A binder for this PilZ domain-containing protein, from a gammaproteobacterium, faced a mixed chemical problem. The site was built mostly from strands, where greasy side chains lay among small polar ones and backbone groups offered hydrogen bonds. A partner had to cover the former without stranding the latter.

Target sequence: MEKRWNERKQIQINAMINSTETLISGKTDNIGMGGMYLKIAPGINIHSQHTISVSLSDGDDTVTFKSRIIRVDNDGLALKFADYSPEMLGMLRKLLMDEVDTRARLN

Starting nanobody: QVQLQESGGGLVQAGGSLRLSCAASGSISSINLVGWYRQAPGKEREQVAGILGRSLTNYADSVKGRFTISRDNDTVYLQMNSLKPEDTAVYYCAAALEENEVTSVRNGYWGQGTQVTVSS

Co-folded model of the target and the binder:
Amino acid sequence: MEKRWNERKQIQINAMINSTETLISGKTDNIGMGGMYLKIAPGINIHSQHTISVSLSDGDDTVTFKSRIIRVDNDGLALKFADYSPEMLGMLRKLLMDEVDTRARLN
Amino acid sequence: QVQLQESGGGLVQAGGSLRLSCAASGSISSINLVGWYRQAPGKEREQVAGILGRSLTNYADSVKGRFTISRDNDTVYLQMNSLKPEDTAVYYCAAALEENEVTSVRNGYWGQGTQVTVSS
Repeated sequence: MEKRWNERKQIQINAMINSTETLISGKTDNIGMGGMYLKIAPGINIHSQHTISVSLSDGDDTVTFKSRIIRVDNDGLALKFADYSPEMLGMLRKLLMDEVDTRARLN
Repeated sequence: QVQLQESGGGLVQAGGSLRLSCAASGSISSINLVGWYRQAPGKEREQVAGILGRSLTNYADSVKGRFTISRDNDTVYLQMNSLKPEDTAVYYCAAALEENEVTSVRNGYWGQGTQVTVSS
């Protein structure tokens, strides 16, 4: 593996957060193998340490990322992934590893 | 002003299927986020499913694999298969009219609800 675990890709992907009281949409700011930062509307009451599910789409597939809230900002959430599934790993690999294959080669 | 109207509820035996519809009227060009909620007697209202745009969906764990949300223009559907008595509730649709993709249905529009009753 050529990328380190804590490296983050700056990418904006539409996201939906499962909530018992309201439906919340968001957009990723960055994503890596261990977590992501998610932009959300200001003023949403969410508690740190809670586990939530975030659904992401790469245009073709929707994959749910179980995540723990590490930090709650006014307009964003810092999330650490939990309970990795084959689907999560597949989407992360697709998002993060394609840059290695497309880096300029001087041939 | 936007109005939402649910339809398709009714009485069905366990194992059966129903298809709910949520039709939007009025100033509907800005509807982007739509959700289905349900409330059973004596329980808090809970999210069942949501759709952002045309294809980003999510589901409550209790209905995943049995319910499918979809959208055709300004009508949102909830296909409910393999219904159980615990699915008995009033089902509501809700929509957010803001065009940005970072929003919630908290301050959006809500339908009047449609009753779904699943007998054993």

All structures and outcomes here are model predictions, and none came from experiment. Residues are numbered sequentially along each chain, without an antibody numbering scheme.

At the start, the nanobody's CDR1 residue L33 lay against target M16 and L23. CDR2 covered the strands bearing target M16 and S55, while CDR3 formed backbone hydrogen bonds with target L23 and S25. Every substitution below was in the binder.

## Variant 1: T103I

T103I, in CDR3, ranked higher than the starting design and became the current lead. Threonine had hydrogen-bonded to target S25. In a shifted pose, isoleucine paired backbones with target L23 and leaned against it, while binder E101 took over the backbone pairing with S25. The added nonpolar contact probably suited the leucine.

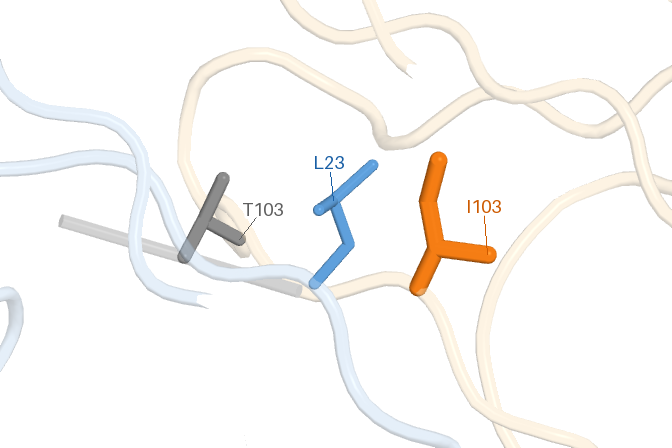
T103I beside target L23, with the old binder overlaid on the new pose; in close-ups, old side chains are gray, new ones orange and target residues blue. Only one of the repeated predictions is pictured each time, with dashes for its possible hydrogen bonds; the description keeps to bonds found in a majority of the models.

## Variant 2: L52F and I103T

Combining L52F with I103T ranked lower than the current lead. The CDR2 phenylalanine kept target M16 and S25 and added N14, but the restored threonine traded L23 for S25. Undoing the earlier gain may explain the decline.

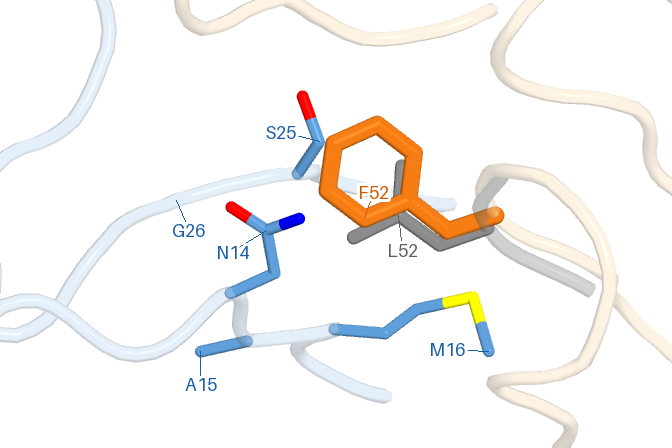
L52F near target N14, M16 and S25.

## Variant 3: L56Y

With L56Y, the nanobody was predicted to bind far worse, and no reliable pose emerged. The CDR2 leucine had spanned target N14 to M16, S55 to S57, and T62. Tyrosine's size or its hydroxyl may have been hard to accommodate there.

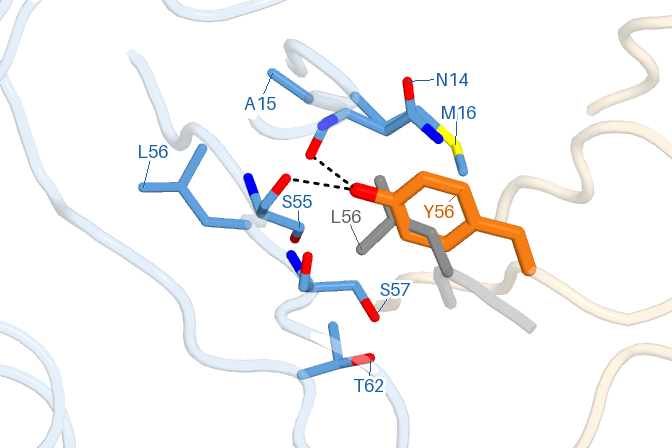
L56Y near target M16, S55 and S57.

## Variant 4: L33R and I51K

L33R with I51K ranked far lower, and the complex could not be modelled with confidence. Binder L33 had touched target M16, L23 and I24, whereas I51 in CDR2 only grazed M16. Either new charge could have been costly near these nonpolar groups.

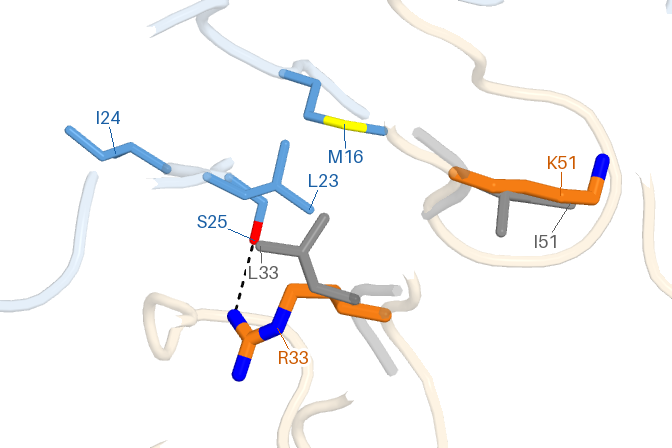
L33R and I51K near target M16, L23 and I24.

## Variant 5: S104R

S104R was predicted to bind worse. The CDR3 serine had only brushed target E21 and T22, while arginine lay against T22 and hydrogen-bonded to the backbone of target N45. These added contacts did not explain the decline.

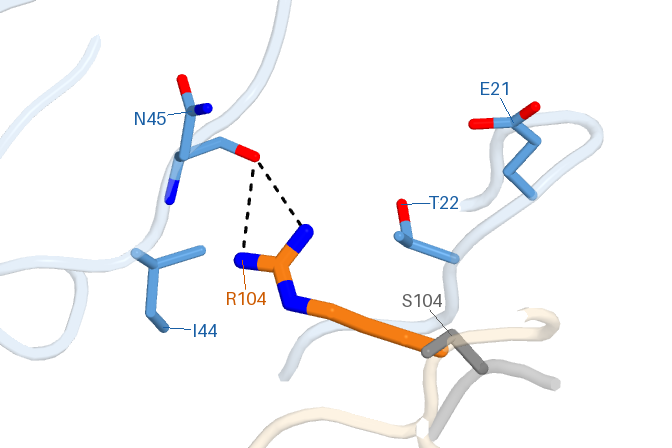
S104R near target E21, T22 and N45.

## Variant 6: L56F and R106T

The pair L56F and R106T ranked higher and became the current lead. Phenylalanine covered the same target residues as leucine, and CDR3 position 106 made no lasting contact before or after, so the source of the gain was unclear. Tolerance of this ring suggested that tyrosine's difficulty had been its hydroxyl.

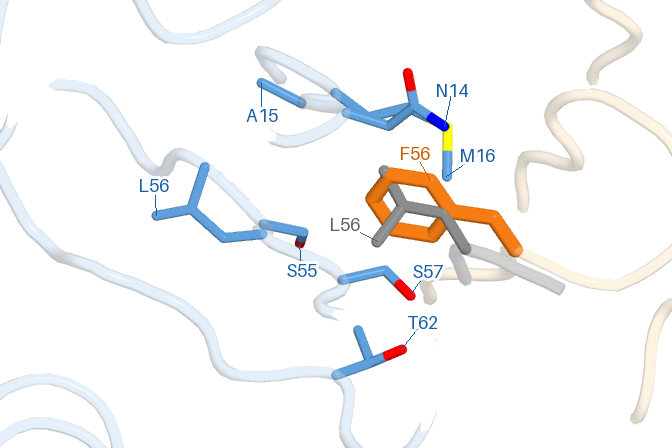
L56F near target M16, S55 and S57.

## Variant 7: L33V and L52P

Predicted binding was far worse with L33V and L52P, which left the pose uncertain. Both leucines had touched target M16. Valine has less reach and proline constrains the backbone, so either could have disturbed that cover.

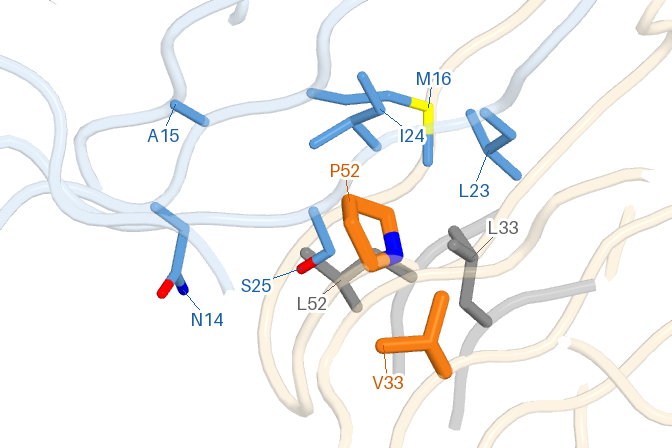
L52P and L33V near target M16, L23 and S25.

## Variant 8: L52F and F56K

L52F together with F56K ranked far lower and gave no dependable pose. Phenylalanine at 52 had docked in variant 2, so suspicion fell more on lysine, which replaced a nonpolar ring beside target M16 with a charge.

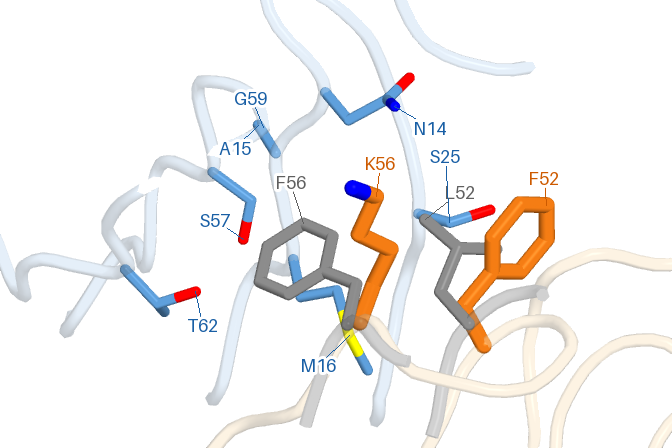
F56K and L52F near target N14, M16 and S57.

## Variant 9: L33F and I51M

A variant carrying L33F and I51M was predicted to bind far worse. Position 33 lost target I24, and position 51 lost its faint touch on M16. The pose shifted and binder L52 left target M16 and S25, perhaps displaced by the larger ring.

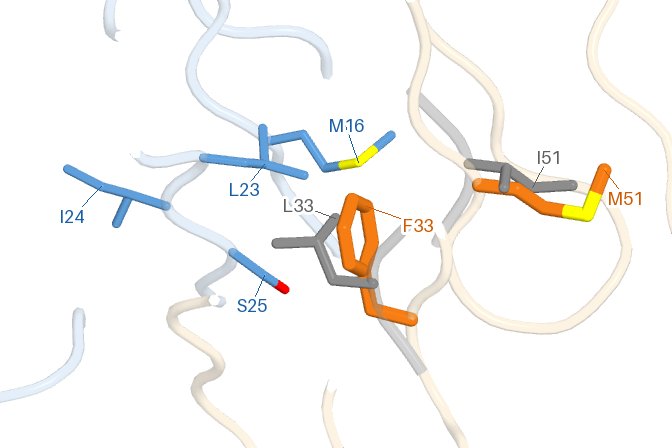
L33F and I51M near target M16, L23 and I24.

## Variant 10: I51P and F56T

I51P paired with F56T ranked far lower, with no trustworthy placement. Proline may have distorted CDR2, or threonine's hydroxyl may have poorly suited the patch around target M16 that phenylalanine had covered.

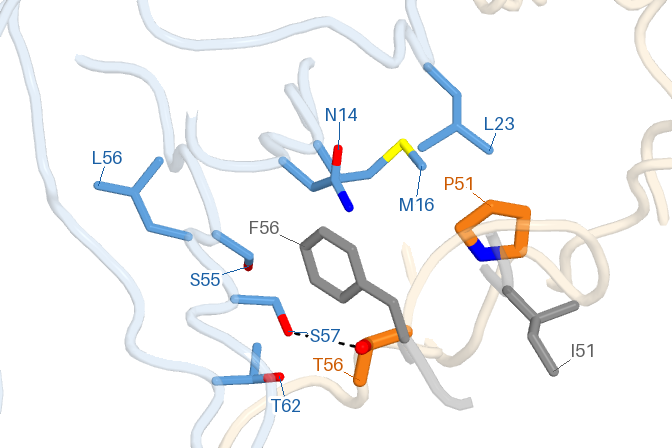
F56T and I51P near target M16, S55 and S57.

## Variant 11: L33I and E101D

With L33I and E101D, the design ranked far lower. Isoleucine lost target I24, and the CDR3 aspartate lost the backbone pairing with S25. Binder I103 also let go of target L23. A new salt bridge from binder D61 to target K66 apparently could not offset the loosened CDR3.

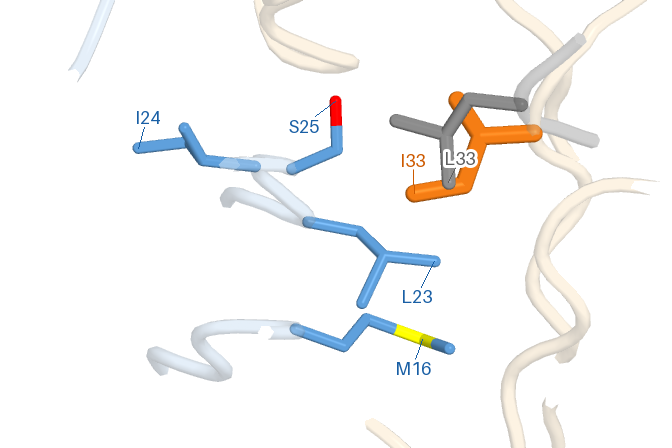
L33I near target M16, L23 and I24.

## Variant 12: V102I

V102I ranked about level with the current lead and was not kept. The larger CDR3 side chain retained target I24 and I44 and added T22, suggesting spare room but little reward for filling it.

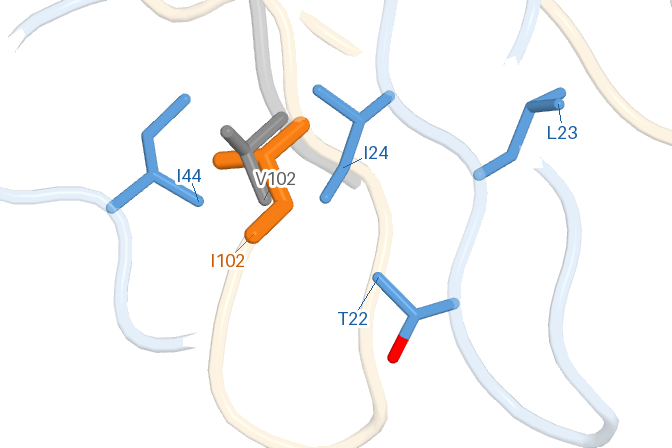
V102I near target T22, I24 and I44.

## Variant 13: G50L and I51L

G50L plus I51L was predicted to bind far worse, and docking was unresolved. The CDR2 glycine had just skimmed target M16 and L23, and I51 had skimmed M16. A full side chain at 50 may have crowded the interface.

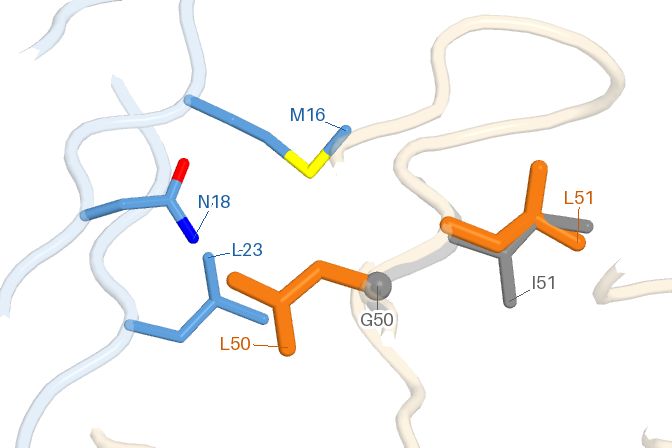
G50L and I51L near target M16, N18 and L23, overlaid on the earlier pose.

## Variant 14: L33F

On its own, L33F ranked far lower and yielded no credible pose. This substitution was thus enough for a large decline without I51M. The space beside target M16, L23 and I24 seemed to fit leucine's shape, and hydrophobicity alone did not suffice.

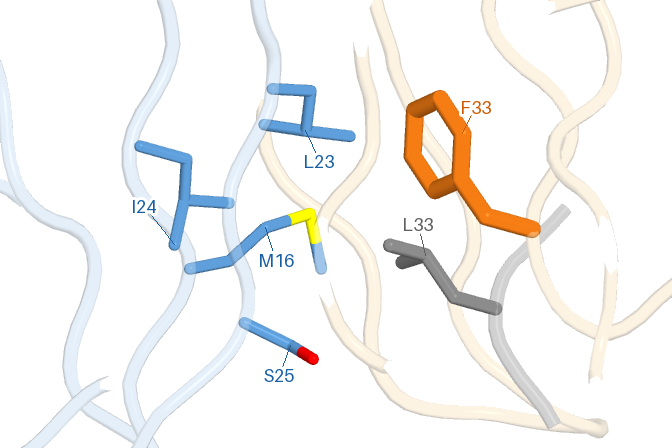
L33F near target M16, L23 and I24.

## Variant 15: I103L

The isomeric substitution I103L was predicted to bind worse. Leucine kept both the backbone bond and the nonpolar contact with target L23, but binder L33 lost target M16 and I24. The branch point at 103 may therefore have influenced neighbouring packing.

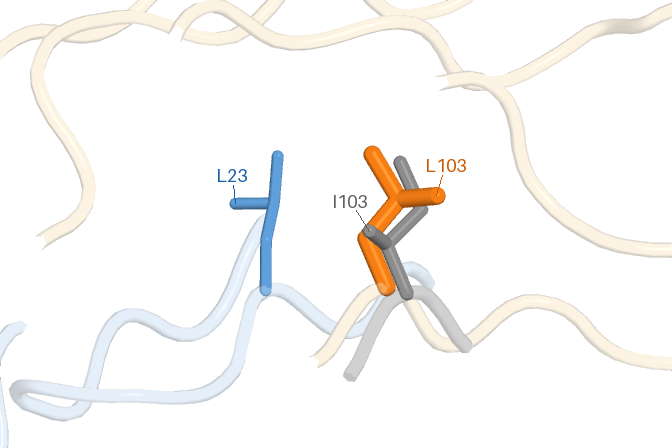
I103L beside target L23.

## Variant 16: F56V and E101G

F56V with E101G ranked higher and became the current lead. Valine covered less, retaining target M16, S55 and S57, and glycine preserved the backbone pairing with S25. Binder L52 gained target N14, while framework Q47 reached target L23 and framework Y37 bonded to the backbone of target E21. Smaller side chains may have allowed closer seating, though neither was tested alone.

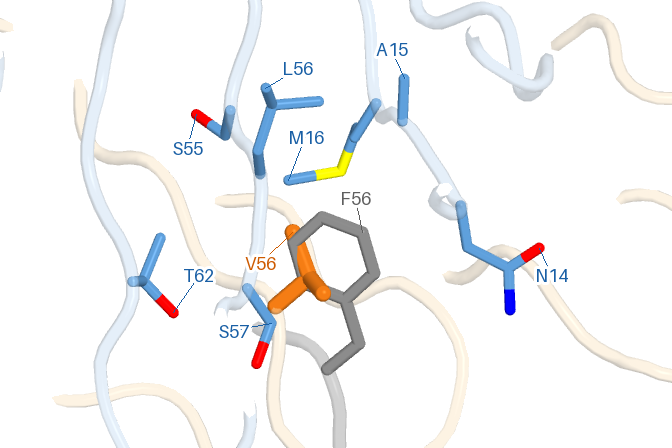
F56V near target M16, S55 and S57.

## Variant 17: L52V and N58R

L52V and N58R together ranked far lower, leaving no well-defined complex. Binder L52 had covered target N14 to M16 and S25, while N58 in CDR2 had touched target N18 and hydrogen-bonded to S55. Either valine's shorter reach or arginine's bulk and charge could have been responsible.

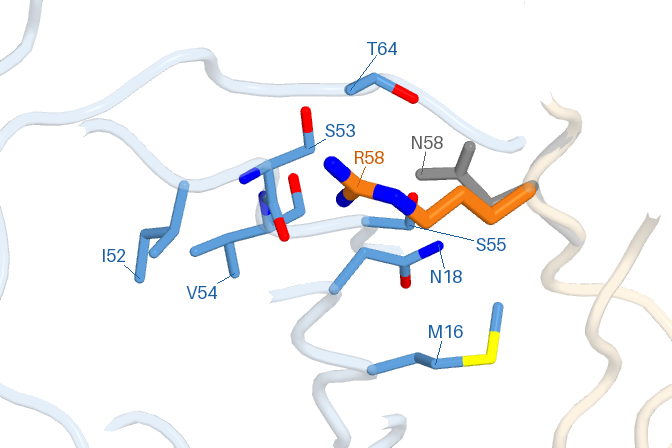
N58R near target M16, N18 and S55, overlaid on the earlier pose.

## Variant 18: N58L and I103S

Pairing N58L with I103S was predicted to bind far worse. Leucine touched target M16 and N18 but gave up the hydrogen bond to S55. Serine lost the backbone pairing with target L23 and scarcely reached it. Both losses plausibly mattered.

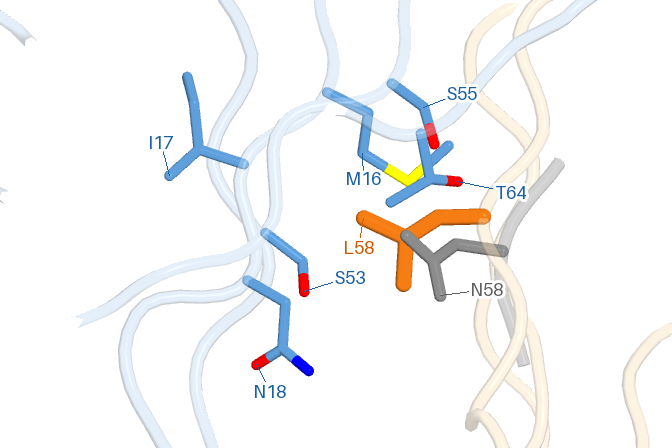
N58L near target M16, N18 and S55.

## What the site favored

The best design was variant 16, carrying L56V, E101G, T103I and R106T relative to the start. It ranked far higher than the starting nanobody, and its interface was predicted with moderate confidence.

Final sequence: QVQLQESGGGLVQAGGSLRLSCAASGSISSINLVGWYRQAPGKEREQVAGILGRSVTNYADSVKGRFTISRDNDTVYLQMNSLKPEDTAVYYCAAALEENGVISVTNGYWGQGTQVTVSS

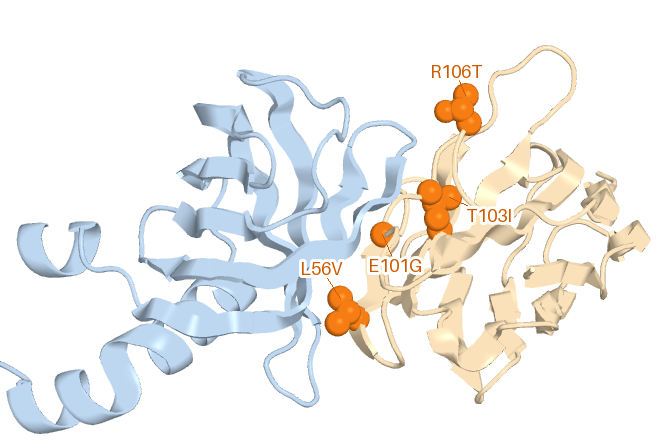
The final complex, with the target pale blue, the binder pale orange and side chains that differ from the start as orange spheres.

The predictions favored closely fitted nonpolar cover for target M16 and L23, supported by hydrogen bonds. In the binder, that meant leucine at 33 and 52, isoleucine at 103, and a nonpolar residue such as valine at 56. Positions 101 and 103 paired backbones with target S25 and L23, a role that needed no side chain at 101. Asparagine at 58 supplied a polar partner for target S55, and 102 accepted valine or isoleucine.

The clearest substitutions to avoid were phenylalanine at 33, tyrosine at 56, leucine at 103 and arginine at 104. Charges or prolines near target M16, bulk at binder 50 and changes at 51 also accompanied large predicted losses, although only in paired substitutions.